# Mutations in a minibinder designed against UbiE

The target was the ubiquinone/menaquinone biosynthesis C-methyltransferase UbiE.

Target sequence: MHNYKHRQIKKQEIKEKYSRFARWYDAVEAIPEMLGLKKLRKRLVEKASGMVLETAVGTGKNLIYYSRDCDITVSDFCFPMLEVAVKKAKRLGLKARFVISDTENLAFCSGSFDTVVDSFGLCTFYDPIAALKEMGRVCNPNGRILLLEHGRSSREWLGRWQDLRADKHERQFGCRWNLEPPKLVAQSGLKVLSIQTTFFGIFYLIEAAPVIENKT

Starting binder sequence: SAAKEADFKELANYINAGLERARRKGDDSEEVRRLRRKYEELLALYRKGEVTDKVLVEAFEALMKLMMR

In silico complex, binder last:
């Protein structure tokens, strides 16, 4: 299944699933250590600098890794998730701004950030291309968009298995796990600078940049 | 094939790490026993050159069930 333009569930239903799973989300947090996610999150964030926006912050698993020199704003569509991130920032002594915002229509001016960071948000967006376009819009022309996403495995035996179960998985969790992140990034008009994959090609670490439009 | 060899090696590495972590914690759950059984099946087929996509998926599923329980 290579059609990335529609979801089986509506945007409001995604919000409801997040609200339902907030407590479960905390319980799952510790499991991914064998997957090397701590190391991947460190690599994701190490390139962040200046004015930073993290979209779809969730429970704030990246917060500990940001340089103290970063001026950090975090956003999430889901208020219960953002509340968890706020508490985590307080425990870390991290000064950050917290904004409820829909990544598909960000409440920020164009060119406001030097770095835009998203981790594991792409599969939860109703329109991931619209979300990526908004990330590009709010990123300054010389800035970077840093993504850590899961998607369709590059190993066909596993990718086909993901395709067969994608509808059921989405209905249960609100997450579309067989997206192809590099393709979506390119389709959004962003320039892909690098792609690295791990864990059978399921985890994608992508660096991208906004394309400078011809002006004057 | 070289592609199946690489996939087997990567999956075996994750499975062995998961089983070792379970051993250290004294975890003798159904998920651990199932993963060990699926890995033994995968290894036996690998030795005979008979690894299929189906067997790789089954072992992967057992690994994920342990990791995500």
């Amino acid at each position: 299944m290579h059609n990335y333009k529609h979801r089986q569930i509506k945007k409001q239903e995604i919000k409801e699933k997040y609200s339902r799973f907030a407590r479960w989300y905390d319980a799952v947090e510790a499991i991914p250590e064998m997957l090397g996610l701590k190391k991947l999150r460190k690599r994701l964030v190490e390139k962040a600098s200046g004015m930073v926006l993290e979209t779809a912050v969730g429970t704030g698993k990246n917060l500990i890794y940001y340089s103290r020199d970063c001026d950090i704003t975090v956003s999430d569509f889901c208020f219960p998730m953002l509340e968890v991130a706020v508490k985590k920032a307080k425990r870390l002594g991290l000064k950050a701004r917290f904004v409820i915002s829909d990544t598909e229509n960000l409440a920020f001016c164009s060119g406001s950030f030097d770095t835009v960071v998203d981790s594991f948000g792409l599969c939860t967006f109703y329109d991931p291309i619209a979300a990526l376009k908004e990330m590009g819009r709010v990123c300054n022309p010389n800035g970077r968009i840093l993504l850590l996403e899961h998607g369709r495995s590059s190993r066909e035996w596993l990718g086909r298995w993901q395709d067969l179960r994608a509808d059921k998985h989405e209905r249960q969790f609100g997450c579309r796990w067989n997206l192809e992140p590099p393709k979506l990034v390119a389709q959004s008009g962003l320039k892909v600078l690098s792609i690295q994959t791990t864990f059978f090609g399921i985890f994608y670490l992508i660096e991208a940049a906004p394309v400078i439009e011809n002006k004057t | 094939s070289a592609a199946k060899e690489a996939d087997f090696k990567e999956l075996a590495n994750y499975i062995n790490a998961g089983l070792e972590r379970a051993r250290r914690k004294g975890d003798d759950s159904e998920e651990v026993r199932r993963l060990r059984r699926k890995y033994e099946e995968l290894l036996a087929l690998y030795r005979k050159g008979e690894v299929t996509d189906k067997v790789l998926v089954e072992a992967f599923e057992a690994l994920m069930k342990l990791m995500m329980r």

All structures, and all judgments of whether a mutation strengthened, weakened or maintained binding, were computed rather than measured.

1. The starting design, serving as the baseline, received Glu10Arg, Tyr14Glu, Phe60Arg and Met64Gly. Glu10 had formed a salt bridge with target Arg155, while the other original residues lay against target Phe199, with Phe60 also reaching Trp157, Leu158 and Phe200. The combination was predicted to be strongly deleterious. No reliable binding arrangement emerged, probably because charges and a glycine replaced much of the nonpolar contact surface.

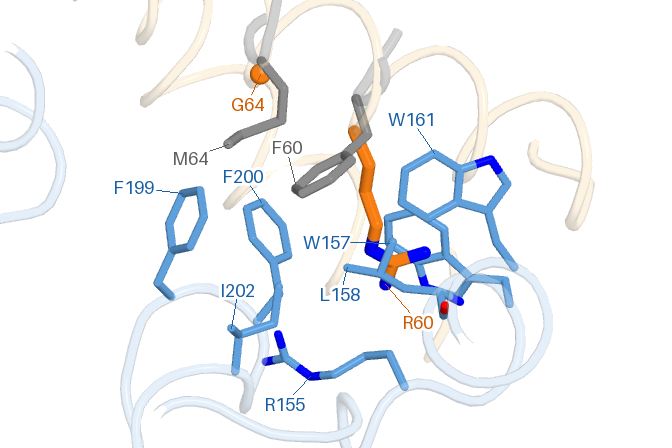
Phe60Arg and Met64Gly overlaid on the baseline pose near target Trp157, Phe199 and Phe200, with old side chains gray, new ones orange and target residues blue. Only one of the repeated predictions is pictured each time, with dashes for its possible hydrogen bonds; the text follows the consensus of the predictions, so the two can differ.

2. The next candidate carried Asp7Asn, Leu11Met, Val57Ile and Arg69Asp. Asp7 had paired with target Arg155 and hydrogen-bonded to Trp157. Leu11 touched target Phe200, Val57 touched Trp157 and Trp161, and Arg69 grazed Ile31. These mutations were expected to reduce affinity. Met11 and Ile57 kept the nonpolar contacts, but neutral Asn7 lost the salt bridge and the hydrogen bond to Trp157, a plausible cause.

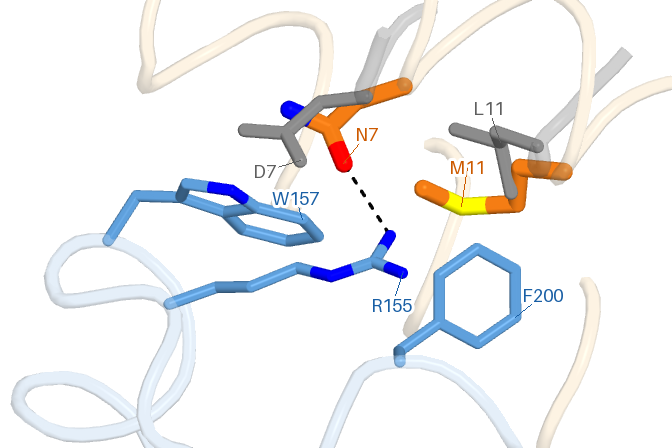
Asp7Asn and Leu11Met with target Arg155, Trp157 and Phe200.

3. Leu11Phe and Met67Thr altered residues that rested on target Phe200 and on target Met34 and Leu35, respectively. The pair was predicted to be harmful. Phe11 additionally reached Trp157, but Thr67 lost Met34, suggesting that this loop suited a longer nonpolar side chain.

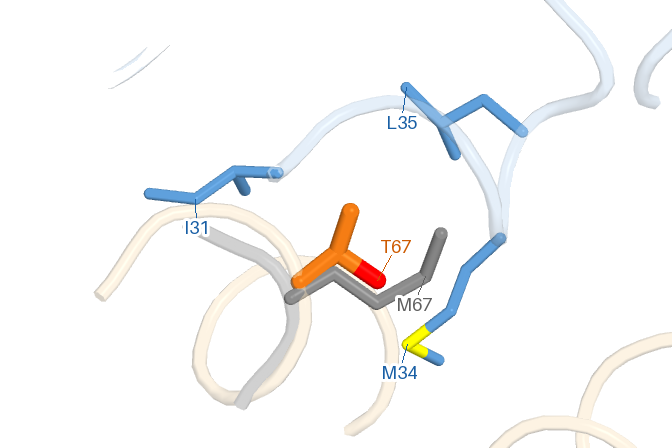
Met67Thr with target Ile31, Met34 and Leu35.

4. Leu11Phe was combined with Arg21Val, Leu56Val and Glu61Tyr. Leu11, Arg21 and Leu56 had contacted target Phe200, Met34 and Trp157, respectively, while Glu61 hydrogen-bonded to Trp161 and paired with Arg165. A large loss of affinity was expected. The binder could not be placed with confidence, perhaps because it had given up a salt bridge and shortened contacting side chains.

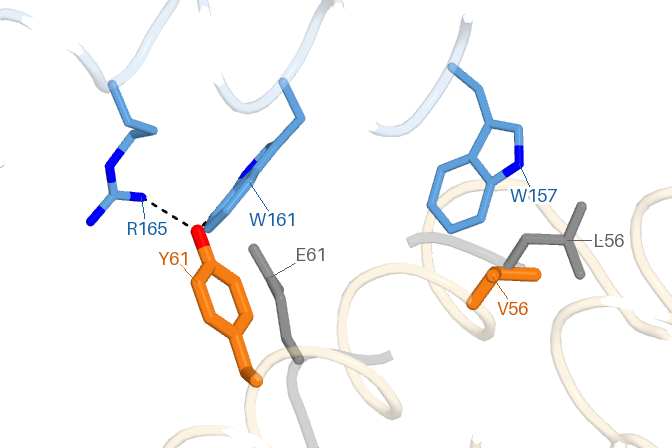
Glu61Tyr and Leu56Val with target Trp157, Trp161 and Arg165.

5. Asp7Arg, Tyr14Phe, Gly18Ala and Arg69Ile came next. Asp7 had engaged target Arg155 and Trp157, Tyr14 lay on Phe199 and Phe200, and Gly18 and Arg69 brushed Met34 and Ile31, respectively. The set was expected to hurt substantially. The binder shifted, with Phe14 trading target Phe200 for Leu35 and Ile69 meeting His150 and Phe203. Arg7 kept none of the aspartate's polar bonds, which may have helped dislodge it.

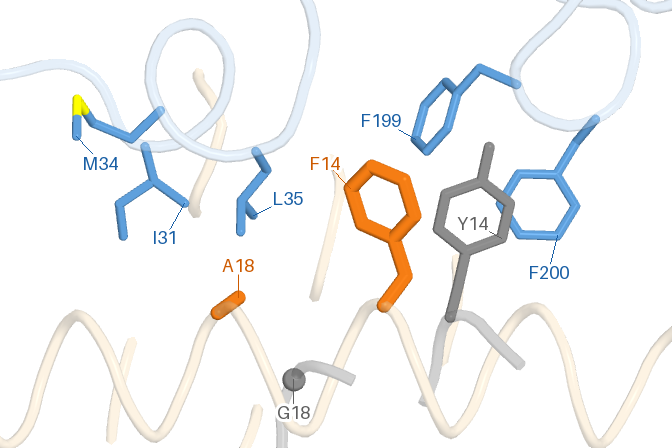
Tyr14Phe and Gly18Ala with target Ile31, Met34, Leu35, Phe199 and Phe200.

6. Asp53Leu changed a residue in the binder's third helix that touched target Trp157 and formed a salt bridge with Arg160. Alone, it was predicted to be highly deleterious. Leu53 still contacted Trp157, so the lost charge pairing was the likely cause.

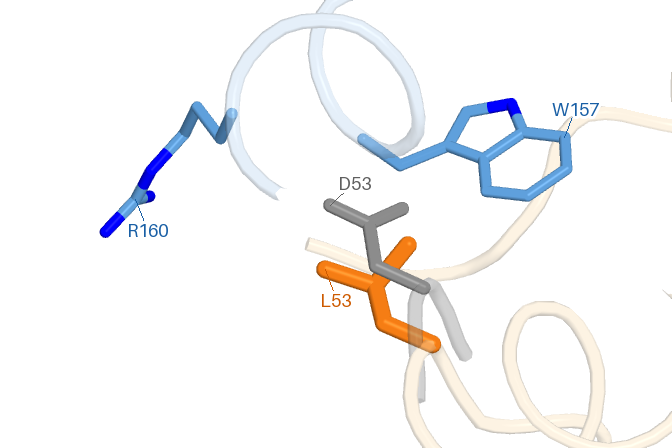
Asp53Leu with target Trp157 and Arg160.

7. Leu11Lys replaced the leucine in the binder's first helix that sat against target Phe200. Affinity was expected to fall sharply. No dependable pose was found, consistent with the cost of burying a charge against an aromatic ring.

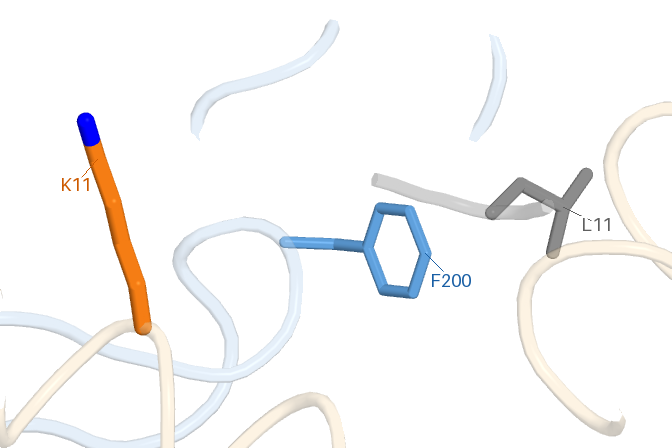
Leu11Lys overlaid on the baseline pose beside target Phe200.

8. This candidate combined Asp7Asn, Leu11Phe, Phe60Trp and Glu61Lys. Asp7 and Glu61 had paired with target Arg155 and Arg165, while Leu11 and Phe60 contacted the target's aromatic patch. The prediction was that the set would be very harmful. The complex could not be modelled reliably. Removing both acids, with a lysine now facing Arg165, was a possible reason, although enlarging both nonpolar residues might also have crowded the site.

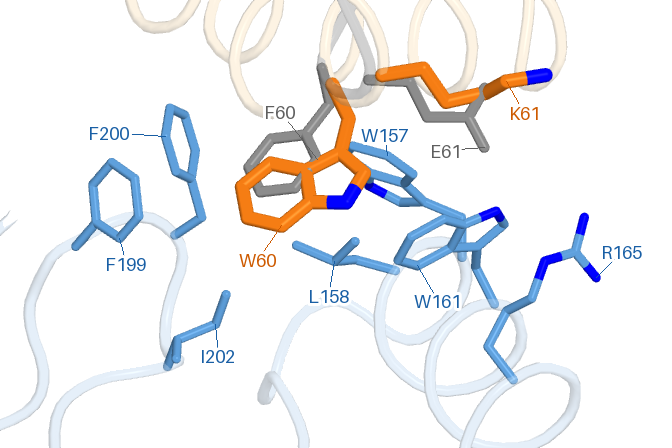
Phe60Trp and Glu61Lys with target Trp157, Trp161, Arg165 and Phe200.

9. Glu10Lys, Asp53Ser, Phe60Asn and Met64Phe were introduced together. The acids had paired with target Arg155 and Arg160, Phe60 spanned Trp157, Leu158, Phe199 and Phe200, and Met64 touched Phe199. The mutations were expected to reduce affinity greatly. No clear docking position remained. Losing Asp53 had already been costly, and the small, polar Asn60 probably could not substitute for a central ring.

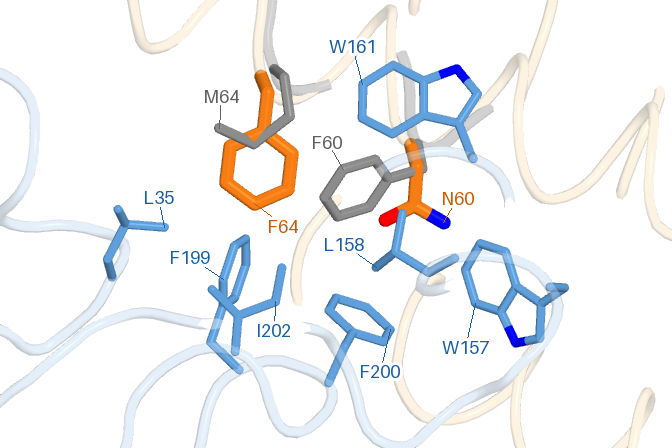
Phe60Asn and Met64Phe overlaid on the baseline pose near target Trp157, Leu158, Phe199 and Phe200.

10. Ala6Glu and Leu63Met changed residues with no persistent target contact. The pair was predicted to be beneficial and became the baseline. Glu6 still made no lasting contact, Met63 lightly touched target Phe199 and Phe200, and binder Arg21 exchanged its Met34 contact for a salt bridge with target Glu33. Methionine's reach or the new bridge may have helped, but neither mutation was tested alone.

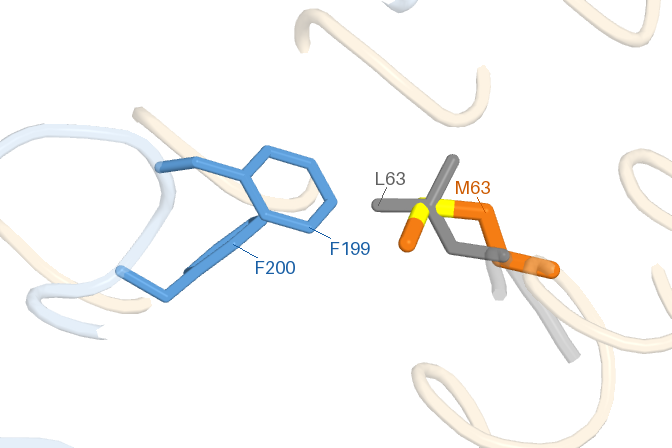
Leu63Met with target Phe199 and Phe200.

11. The new baseline received Glu10Asp, Tyr14Glu, Leu56His and Phe60Tyr. Glu10 had paired with target Arg155, Tyr14 covered Glu33, Phe199 and Phe200, and Leu56 and Phe60 both touched Trp157. This candidate was expected to hurt binding. His56 and Tyr60 stayed in contact, but Asp10 lost its polar bonds, Glu14 disengaged, and binder Arg21 parted from Glu33. Replacing a ring with an acid near the acidic Glu33 probably contributed.

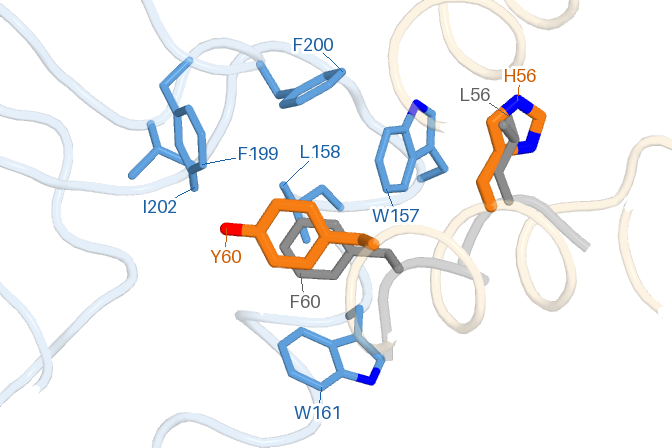
Phe60Tyr and Leu56His with target Trp157, Leu158, Phe199 and Phe200.

12. Glu10Arg was tested alone. The glutamate had paired with target Arg155, rested on Phe200 and hydrogen-bonded to that residue's backbone. The mutation was expected to enhance affinity and was carried forward. Arg10 retained the Phe200 packing but placed a like charge near Arg155, so its own contacts did not explain the gain. Repacking may have done so: binder Leu11 reached target Trp157 and Met63 settled onto Phe199 and Phe200, although some other contacts lapsed.

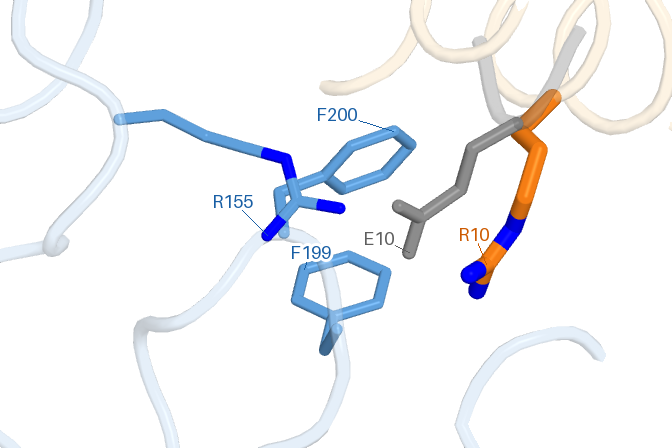
Glu10Arg with target Arg155, Phe199 and Phe200.

13. Arg10Lys exchanged the basic residue lying on target Phe200 near Arg155. It was predicted to be neutral, and the baseline kept arginine. Lys10 sat in the same surroundings, suggesting that either long, basic side chain could serve.

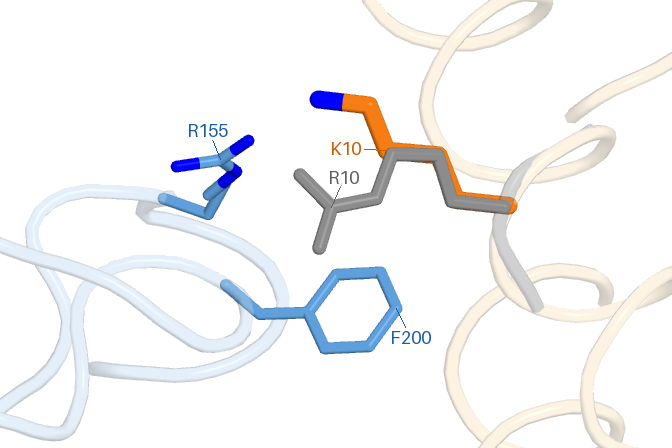
Arg10Lys with target Arg155 and Phe200.

14. Leu11Val and Met63Asp altered residues that now touched target Trp157 and Phe200, and Phe199 and Phe200, respectively. Together they were predicted to be severely deleterious. Val11 lost Trp157, Asp63 only grazed Phe199, and the binder moved, losing contacts with target Glu33 and Met34. A shorter side chain and a charged one probably covered the aromatic patch poorly.

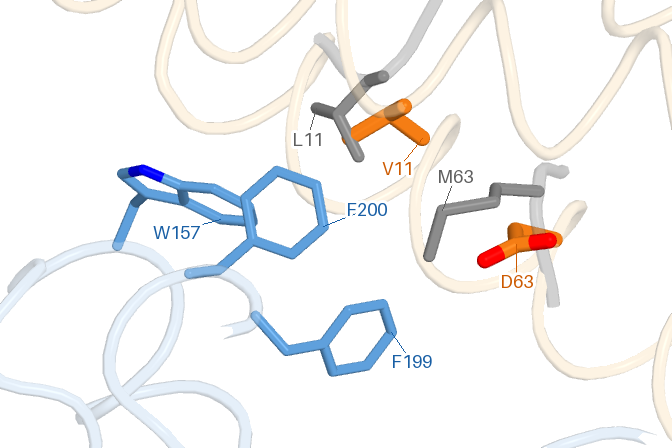
Leu11Val and Met63Asp with target Trp157, Phe199 and Phe200.

15. Arg10Glu, Asn13Ala, Arg47Lys and Phe60Trp were combined. Arg10 had lain on target Phe200, Asn13 and Arg47 made no stable target contact, and Phe60 touched Trp157, Leu158, Trp161 and Ile202. The set was expected to help and became the baseline. Glu10 restored the Arg155 salt bridge, while Trp60 kept the phenylalanine's contacts and extended to Phe199 and Phe200. The larger ring plausibly filled the site better, though its contribution was not isolated. Unlike in candidate 8, Asp7, Leu11 and Glu61 were intact.

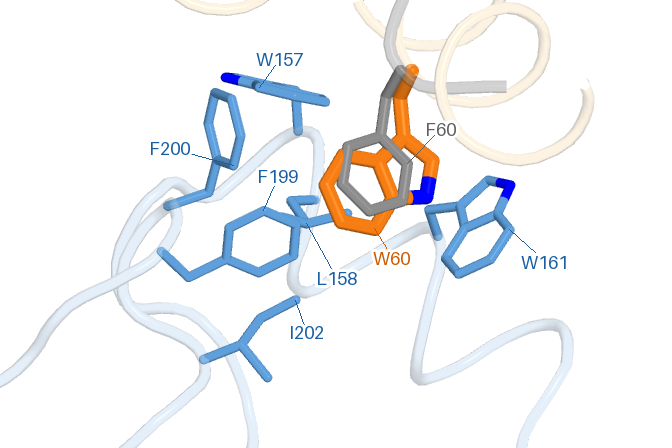
Phe60Trp with target Trp157, Leu158, Trp161, Phe199, Phe200 and Ile202.

16. Asp7Glu, Leu11Val, Ala17Leu and Asp53Gly followed. Asp7 had engaged target Arg155 and Trp157, Leu11 spanned Trp157 and Phe200, Ala17 skimmed Glu33, and Asp53 met Trp157 and Arg160. A major reduction in affinity was predicted. Glu7 preserved the polar bonds and Leu17 brushed Met34, but Val11 lost Trp157 and Gly53 left the interface. Both losses echoed earlier candidates and were the likely causes.

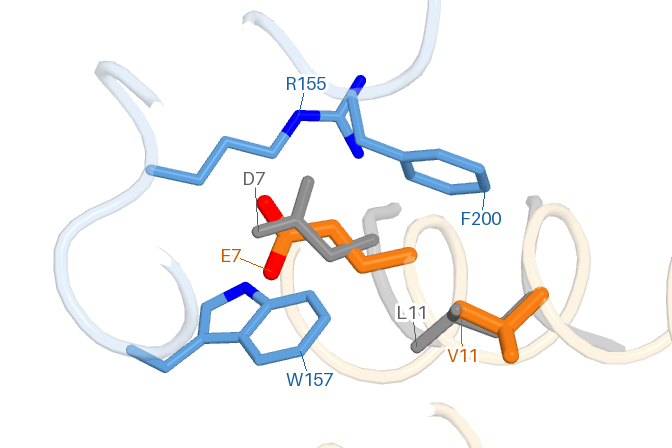
Asp7Glu and Leu11Val with target Arg155, Trp157 and Phe200.

Candidate 15 was the best design overall, with a confidently modelled interface and much stronger predicted binding than the start. It differed from the start by Ala6Glu, Asn13Ala, Arg47Lys, Phe60Trp and Leu63Met.

Final binder sequence: SAAKEEDFKELAAYINAGLERARRKGDDSEEVRRLRRKYEELLALYKKGEVTDKVLVEAWEAMMKLMMR

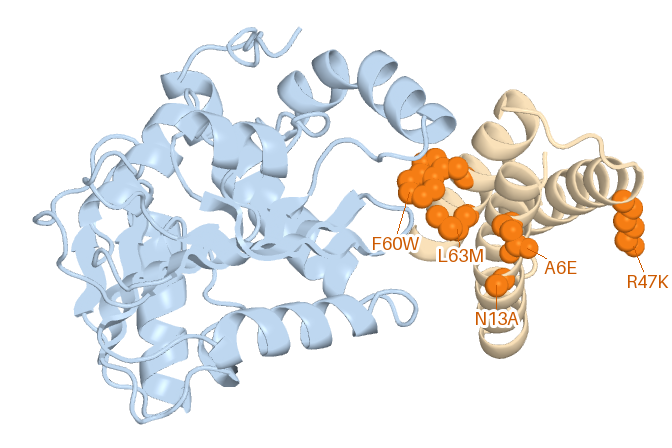
The final complex, with the target pale blue, the binder pale orange and side chains that differ from the start as orange spheres.

The predictions favored broad nonpolar coverage of target Trp157, Leu158, Trp161, Phe199, Phe200 and Ile202. On the binder, this meant a large aromatic at position 60, leucine at 11, tyrosine at 14 and methionine at 63, supported by Leu56 and Val57. Binder Met67 extended the coverage to the target loop around Met34.

Around this core, they favored binder Asp53, Asp7 and Glu61 facing target Arg160, Arg155 and Arg165, respectively, and binder Arg21 facing target Glu33. Position 10 accepted long side chains of either charge lying on Phe200.

The clearest changes to avoid, each predicted to be very harmful alone, were replacing Asp53 with leucine and placing lysine at position 11. Evidence from combined mutations also argued against charged or small residues at 14, 60 and 63, shorter side chains at 11 and 67, and loss of the acids at 7 and 61.